# Mutations in a nanobody modelled against a VapC family toxin

The target is a bacterial VapC family toxin of a type II toxin-antitoxin system.

Target sequence: MYLLDTNIISELRKRDRANPGVTRFFRQIAEEEVITYLSVITIGELRRGVDIIQYRGDVTQAKSLETWLQIIIDRYAENILDFGREEAQIWGRLRVPHPKNALDKQIAATALIYDLTLVTRNIKDFTATGVSLLNPFE

Starting nanobody, numbered sequentially along the chain: QVQLVESGGGLVQPGGSLRLSCAASRSIISDLDVGWYRQAPGKERESVASHELTGTIEYADSVKGRFTISRDNAKNTVYLQMNSLKPEDTAVYYCTTFDIMKYRRSWGQGTQVTVSS

In silico complex, binder last:
Amino acid sequence: MYLLDTNIISELRKRDRANPGVTRFFRQIAEEEVITYLSVITIGELRRGVDIIQYRGDVTQAKSLETWLQIIIDRYAENILDFGREEAQIWGRLRVPHPKNALDKQIAATALIYDLTLVTRNIKDFTATGVSLLNPFE
Amino acid sequence: QVQLVESGGGLVQPGGSLRLSCAASRSIISDLDVGWYRQAPGKERESVASHELTGTIEYADSVKGRFTISRDNAKNTVYLQMNSLKPEDTAVYYCTTFDIMKYRRSWGQGTQVTVSS
């Protein structure tokens, strides 16, 4: 079972014109009916991305990204994992001795609690967290 | 898996118009990206028009201003209005859908469009 990072969801927006490794990953999980999850933190990062574009004044792109965000929320409705008390304990531990990458470490804490493989382009940001990692871009 | 059946192809004079239809079943097109591709003899299949769930519509440069893609969600049908047809538009036209939820592209069997004087 997989937890998908923000960069995987952004690549999914390209449909089957995405990176070949990512298209193969999505075809395989669909064919095998593999369960995939999102962190609530990823939903927050996607919302931030929409609002940045709106703030910069690109109304057309912001509307397109808003609709994409709604598709993602509907697609993963029952598989968006909240960040609760148990995740917060792991998250605190992951920031010792190094506090850097706090948001990524929230996602890592969720993956550890649910024993999920984290799917991301940024393997290095999760080094030393102990989370199982997959980079489909490679 | 969605099934797609194209219709409305045929023989038409240059400058004429045709409206292609694509009836979908076993899935609801309001949940899908929809589009049209074409393949002329001896050529690669090429995108003609696409209509994403996000509302984004794109056309090949060769058909901009002449072709219009639309969908009727109530009839579960995709359309391609082709105006000002040229001999170069002669091809088999394929309806296509992309299901973002299942990450799957589906194709119809195609309908022949022939533009000749």

All structures and binding outcomes here come from computation, and none has been measured.

## Glu52Thr, Thr56Ile and Phe98Leu

In the binder's CDR2, Glu52 grazes target Arg15 and Arg17, and Thr56 grazes Ser64. In CDR3, Phe98 rests against Arg15 and Asp16. If Glu52Thr, Thr56Ile and Phe98Leu are made, binding is likely to be far poorer. The variant cannot be placed reliably, so its contacts are unknown. Losing an acid and an aromatic ring beside Arg15 may be responsible.

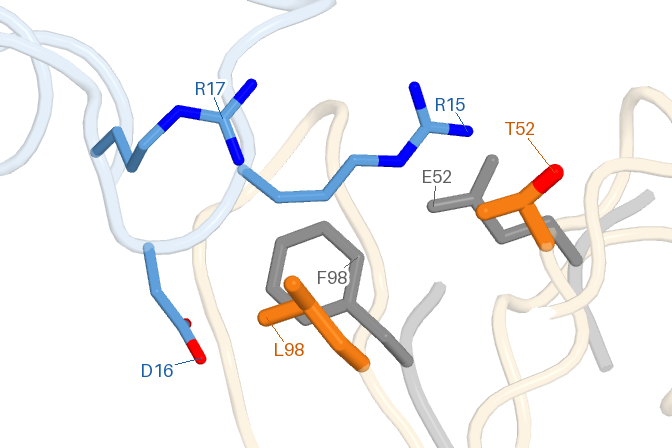
Phe98Leu and Glu52Thr near target Arg15, Asp16 and Arg17, with old side chains gray, new ones orange and target residues blue. Here and below, any dashes link polar atoms that lie close in one sampled model; the text goes by what most predictions agree on, which may be fewer bonds.

## Glu58Asp, Met101Trp and Arg105Tyr

Binder Glu58 has no lasting target contact. In CDR3, Met101 lies against target Arg75 with a backbone hydrogen bond, and Arg105 forms a salt bridge with Asp16. It would seem that these mutations leave predicted affinity about where it was. Trp101 spreads over Leu12, Ile71, Ile72 and Arg75 without that hydrogen bond, Tyr105 hydrogen-bonds to Asp16, and Asp58 stays uninvolved. Added hydrophobic contact may offset weaker polar pairing. The starting design remains the parent sequence.

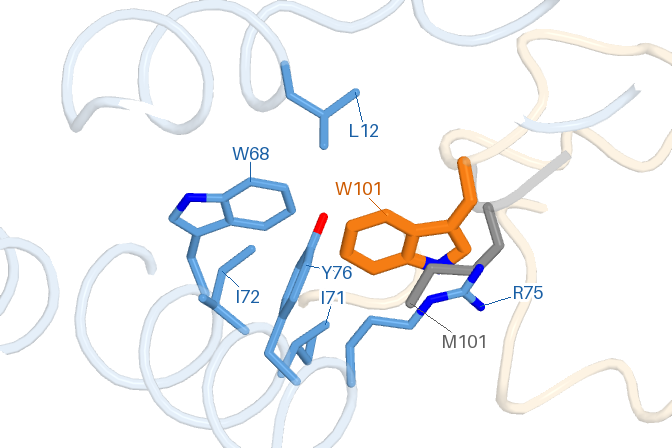
Met101Trp near target Leu12, Ile71, Ile72 and Arg75, with the old binder laid onto the new pose.

## Ser30Gly, Leu53Ile and Tyr103Leu

Binder Ser30, in CDR1, makes no consistent contact, while Leu53 meets target Ile71. Tyr103, in CDR3, lies against Leu12, Arg15, Thr23, Phe26 and Arg27 and hydrogen-bonds to the Arg15 backbone. The predicted interaction between the target and this variant benefits, and it becomes the parent sequence.

Gly30 stays clear of the target and Ile53 retains Ile71. Leu103 gives up the bond to Arg15 but reaches Ala18 and Val22 and makes a backbone hydrogen bond with Arg27. Binder Glu52 also settles against Arg15. Leucine plausibly fits this largely nonpolar pocket better, although its contribution is not isolated.

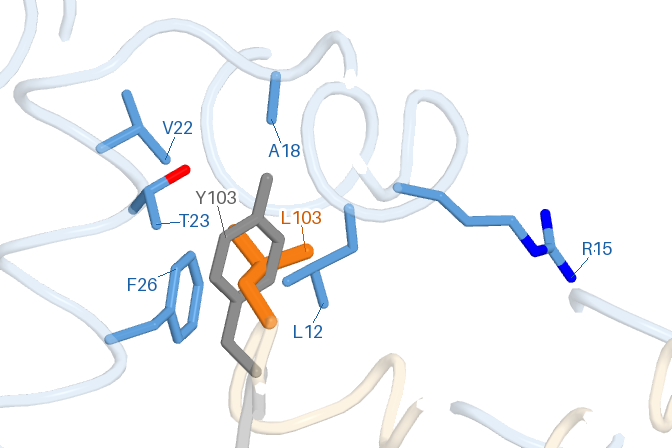
Tyr103Leu among target Leu12, Ala18, Val22 and Phe26, with the old binder laid onto the new pose.

## Glu52Leu, Thr54His and Lys102Gly

Binder Glu52 now forms a salt bridge with target Arg15, Thr54 contacts Thr67 and Trp68, and Lys102 contacts Ala30. Introducing these mutations sharply decreases predicted affinity. No dependable complex emerges. Leucine cannot pair with arginine's charge, histidine may crowd the target helix, and glycine may loosen CDR3.

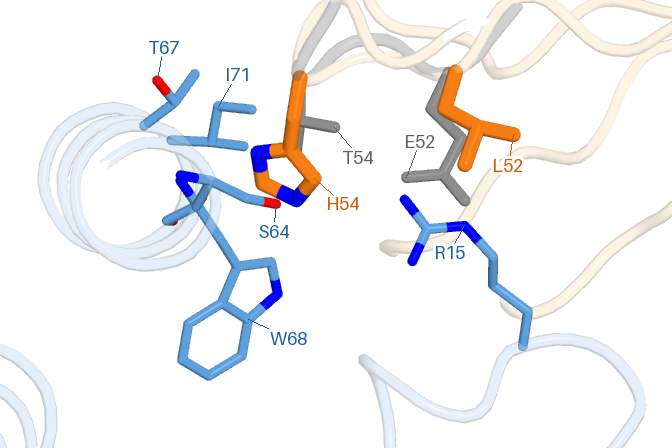
Thr54His and Glu52Leu near target Arg15, Thr67 and Trp68, with the variant laid onto the earlier pose.

## Thr56Asp, Met101Phe and Arg104Thr

Binder Thr56 only brushes target Ser64, Met101 touches Leu12, Ile72, Arg75 and Tyr76, and Arg104 pairs with Glu31. If these mutations are made, binding is likely to be better, and they are carried into the parent sequence.

Asp56 hydrogen-bonds to Ser64, and Phe101 adds Ile71 to methionine's contacts. Thr104 loses the salt bridge and merely skims Arg27. Fuller coverage of the hydrophobic helix face and the new hydrogen bond could together outweigh that loss.

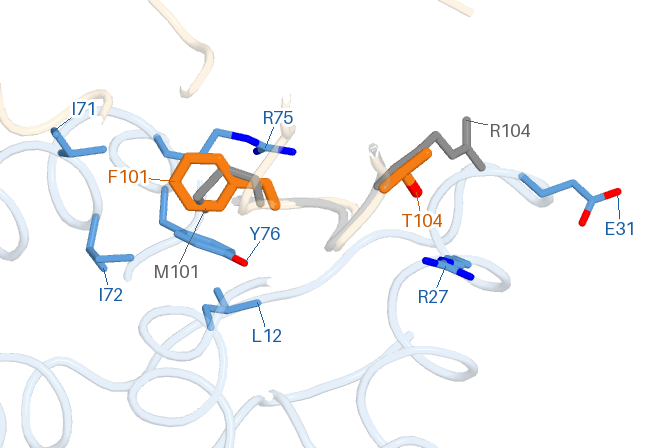
Met101Phe and Arg104Thr near target Arg27, Glu31, Ile71, Ile72 and Tyr76.

## Asp33Glu, Thr54Phe and Lys102Val

Binder Asp33, in CDR1, forms a salt bridge with target Arg15. Thr54 sits against Thr67 and Trp68, and Lys102 against Ala30. It would seem that these mutations leave predicted affinity much lower. Glu33 keeps the bridge and Val102 adds Arg27, but Phe54 trades Trp68 for Ile71. Binder Glu52 and Ile100 no longer nestle against Arg15, and Asp56 loses Ser64, suggesting that the larger side chains displace their neighbours.

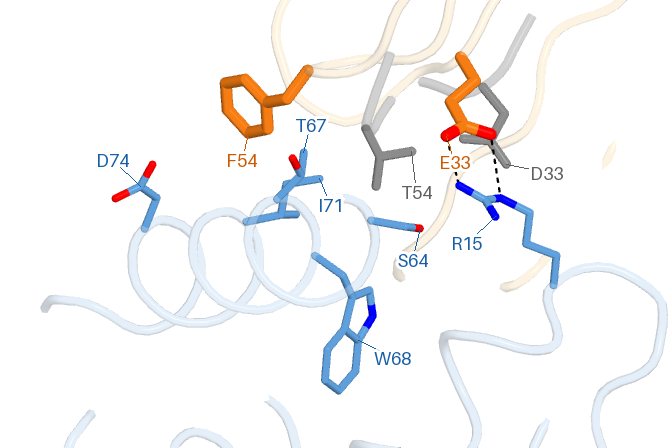
Thr54Phe and Asp33Glu near target Arg15, Thr67, Trp68 and Ile71.

## Ile53Leu, Asp56Tyr and Phe98His

Binder Ile53 touches target Ile71, Asp56 hydrogen-bonds to Ser64, and Phe98 covers Arg15 and Asp16. The modelled interaction with this variant suffers. Leu53 keeps Ile71, but Tyr56 only grazes Ser64 and His98 retains Arg15 alone. The lost hydrogen bond and reduced ring contact are both plausible causes.

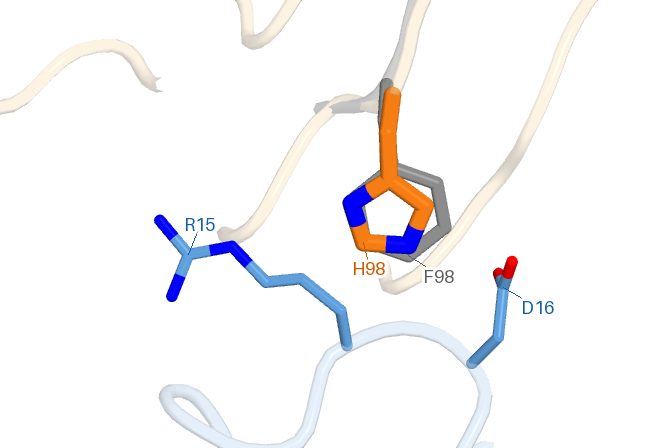
Phe98His beside target Arg15 and Asp16.

## Thr54Ser, Asp56Ser and Phe101Tyr

Binder Thr54 and Asp56 meet the target helix bearing Ser64, Thr67 and Trp68, while Phe101 covers Leu12, Ile71, Ile72, Arg75 and Tyr76. Introducing these mutations greatly decreases predicted affinity. The binder docks differently: Tyr101 moves to Arg13, Arg15 and Trp68, Ser54 skims Asp16, and Ser56 has no lasting partner. A hydroxyl may be unwelcome in the hydrophobic patch, and the serines may anchor CDR2 poorly.

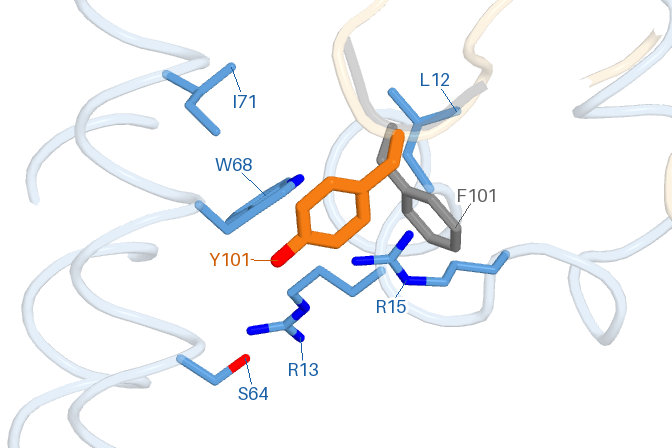
Phe101Tyr near target Arg13, Arg15 and Trp68, with the old binder laid onto the new pose.

## Asp33Phe, Phe101His and Leu103Thr

Binder Asp33 pairs with target Arg15, Phe101 covers the patch around Ile72, and Leu103 occupies the pocket by Val22 and Phe26. If these mutations are made, binding is likely to be much poorer. The prediction settles on no trustworthy arrangement. Removing a salt bridge while making both hydrophobic anchors more polar probably leaves too little to hold the complex.

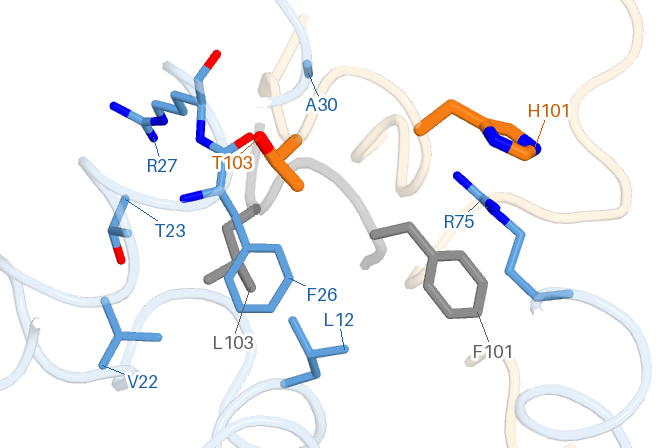
Leu103Thr and Phe101His near target Leu12, Val22, Phe26 and Arg75, with the variant laid onto the earlier pose.

## Thr54Ala, Ile100Pro and Phe101Met

Binder Thr54 contacts target Thr67 and Trp68, Ile100 leans on Arg15, and Phe101 spans the patch from Leu12 to Tyr76. It would seem that these mutations leave computed affinity far lower. Ala54 makes only glancing contacts, Pro100 adds Trp68, and Met101 gains Trp68 but loses Leu12 and Tyr76. Binder Asp99 finds a salt bridge with Arg75, yet contacts with Ser64, Asp16 and Ala18 disappear elsewhere. Proline may reshape CDR3 while alanine weakens the hold of CDR2.

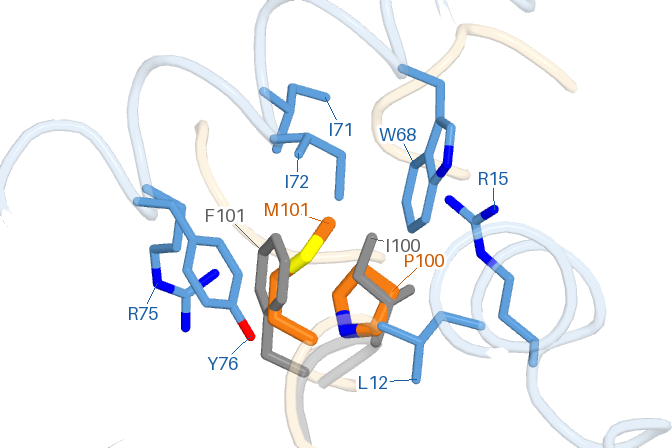
Phe101Met and Ile100Pro near target Leu12, Arg15, Trp68 and Tyr76.

## Phe98Tyr, Ile100Ala and Leu103Phe

Binder Phe98, Ile100 and Leu103 all touch target Arg15, with Phe98 also meeting Asp16 and Leu103 reaching Val22. The predicted interaction with this variant suffers. Tyr98 loses Asp16, Ala100 exchanges Arg15 for Trp68, and Phe103 lies against Arg27 in place of Val22. New Trp68 contacts from binder Ile53 and Phe101 apparently cannot compensate for a looser fit around Arg15 and in the pocket.

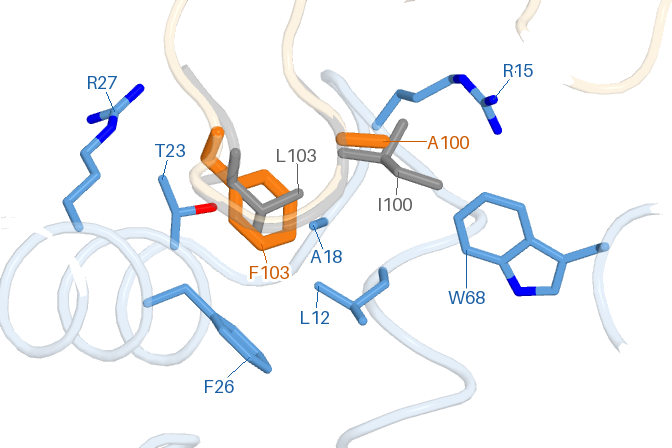
Leu103Phe and Ile100Ala near target Arg15, Phe26, Arg27 and Trp68.

## Thr54Ser, Phe101Met and Leu103Phe

Binder Thr54 touches target Thr67 and Trp68, while Phe101 and Leu103 fill neighbouring sites that share Leu12. Introducing these mutations markedly decreases predicted affinity. Ser54 loses Trp68, Met101 keeps only Arg75 and Tyr76, and Phe103 again misses Val22. The salt bridge from binder Glu52 to Arg15 also breaks. Threonine's methyl group and the ring at 101 may both help seat the binder.

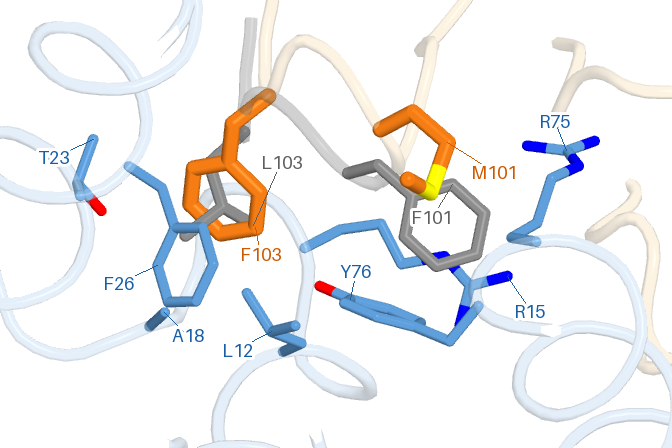
Leu103Phe and Phe101Met near target Leu12, Phe26, Arg75 and Tyr76.

## Glu52Ser, Ile53Ala and Phe101Leu

Binder Glu52 pairs with target Arg15, and Ile53 and Phe101 both contact Ile71. If these mutations are made, binding is likely to be far poorer. The variant's position on the target is uncertain. Every replacement is smaller, so the loss of charge pairing probably comes with thinner hydrophobic coverage.

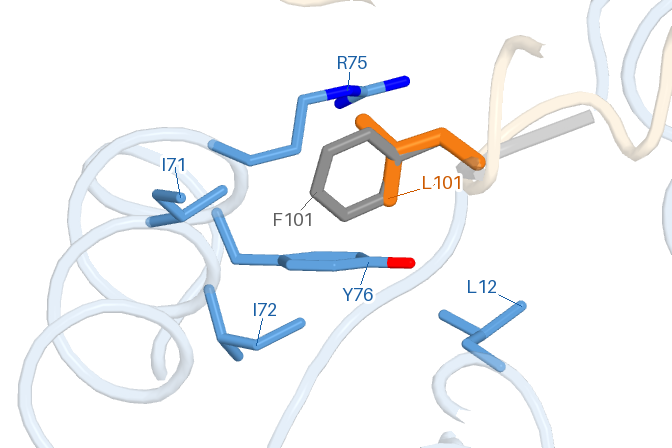
Phe101Leu near target Leu12, Ile71, Ile72 and Tyr76, with the variant laid onto the earlier pose.

## Glu52Arg, Thr54Arg and Leu103Asn

Binder Glu52 bridges to target Arg15, Thr54 rests on Thr67 and Trp68, and Leu103 fills the Val22 pocket. It would seem that these mutations leave modelled affinity much lower. The binder shifts to another orientation, with Arg52 pairing with Glu31 but close to the like-charged Arg27. Arg54 hydrogen-bonds to Thr23 and the backbone of Asp16 and Ala18, and Asn103 moves to Arg75. Repulsion from Arg15 and the loss of a hydrophobic anchor plausibly disfavor the original arrangement.

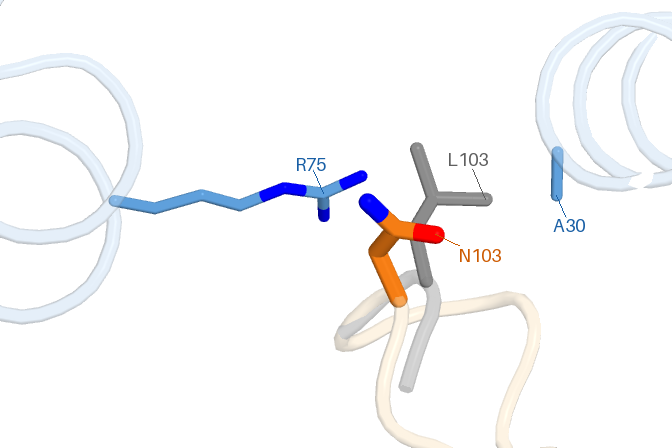
Leu103Asn near target Ala30 and Arg75, with the old binder laid onto the new pose.

## Phe98Gly, Phe101Trp and Leu103His

Binder Phe98 lies over target Arg15 and Asp16, Phe101 over the patch that includes Tyr76, and Leu103 in the adjacent pocket. The predicted interaction with this variant suffers severely. Gly98 has no lasting contact, Trp101 loses Tyr76, and His103 retains only Thr23, Phe26 and the backbone bond with Arg27. Since Trp101 is tolerated in an earlier trial, the other mutations are the likelier causes.

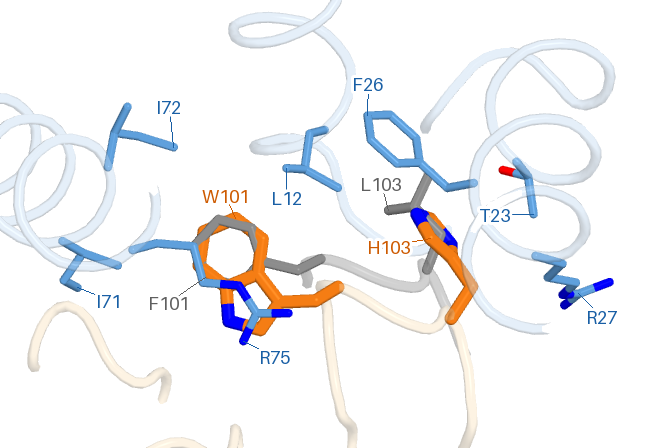
Leu103His and Phe101Trp near target Leu12, Thr23, Phe26 and Ile72.

## Phe98Met, Leu103Ile and Arg105Gly

Binder Phe98 and Arg105 both engage target Asp16, the latter through a salt bridge, and Leu103 contacts the pocket around Val22. Introducing these mutations strongly decreases predicted affinity. No convincing binding mode is found. Unlike the earlier Tyr105, glycine offers Asp16 no side chain, and isoleucine's branching near the backbone may fit the pocket badly.

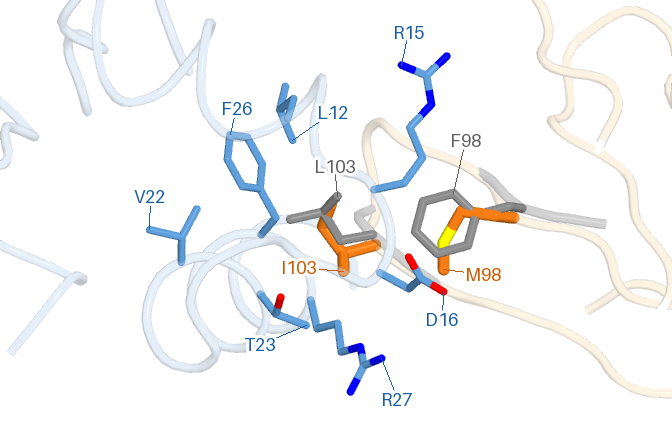
Leu103Ile and Phe98Met near target Arg15, Asp16, Val22 and Phe26.

## Glu52Asp, Phe98Val and Ile100Thr

Binder Glu52, Phe98 and Ile100 surround target Arg15, with Glu52 forming a salt bridge. If these mutations are made, binding is likely to be much poorer. Asp52 only brushes Arg15 and Val98 only brushes Asp16, although Thr100 keeps Arg15 and adds Trp68. Binder Leu103 also slips from Ala18 and Val22, so shorter side chains around the arginine may unsettle the neighbouring pocket.

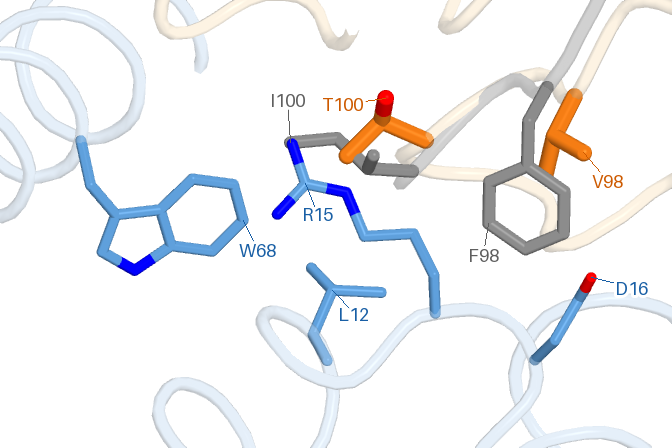
Ile100Thr and Phe98Val near target Arg15, Asp16 and Trp68.

## Glu52Asp, Ile100Glu and Leu103Phe

Binder Glu52 pairs with target Arg15, Ile100 lies alongside that arginine, and Leu103 reaches Val22. It would seem that these mutations leave predicted affinity far lower. Both Asp52 and Glu100 form salt bridges with Arg15, but Phe103 misses Val22, binder Phe98 loses Asp16, and Phe101 loses Tyr76. With binder Asp33 already nearby, another acid may crowd negative charge around the arginine at the expense of nonpolar fit.

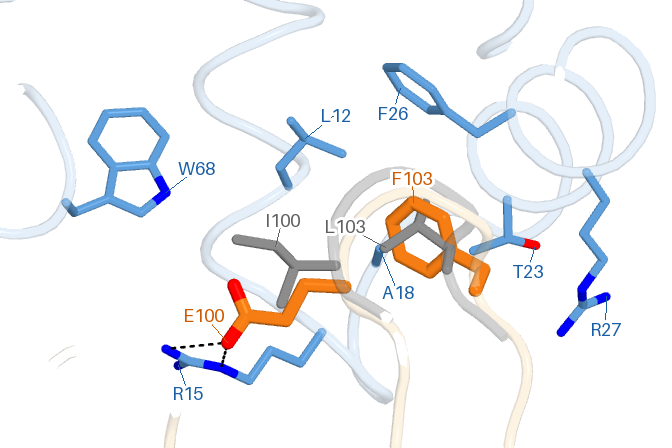
Leu103Phe and Ile100Glu near target Leu12, Arg15, Phe26 and Trp68.

## The resulting design and what the target favors

The best design is that of the fifth trial, carrying Ser30Gly, Leu53Ile, Thr56Asp, Met101Phe, Tyr103Leu and Arg104Thr. It is predicted to bind far better than the starting nanobody, with moderate confidence in the modelled interface.

Final sequence: QVQLVESGGGLVQPGGSLRLSCAASRSIIGDLDVGWYRQAPGKERESVASHEITGDIEYADSVKGRFTISRDNAKNTVYLQMNSLKPEDTAVYYCTTFDIFKLTRSWGQGTQVTVSS

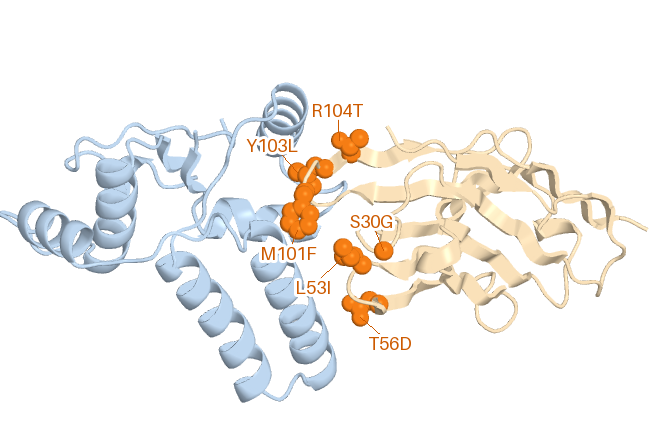
The final complex, with the target pale blue, the binder pale orange and side chains that differ from the start as orange spheres.

Because the mutations come in groups, preferences at individual positions are inferences. The predictions favor two hydrophobic anchors in the binder's CDR3: leucine at 103, in the pocket of target Leu12, Ala18, Val22, Thr23 and Phe26, and phenylalanine at 101, across Leu12, Ile71, Ile72, Arg75 and Tyr76. Around target Arg15 they favor the acids Asp33 and Glu52 together with the nonpolar Phe98 and Ile100, and a polar partner such as Arg105 for neighbouring Asp16. In CDR2, they favor an aliphatic residue at 53 against target Ile71, threonine at 54 against Thr67 and Trp68, and aspartate at 56 for Ser64.

The predictions disfavor variants that make either anchor polar, put phenylalanine at 103, replace Phe98, shorten or neutralize Glu52, or change the size of Thr54. Extra salt bridges do not appear to make up for a poorer hydrophobic fit.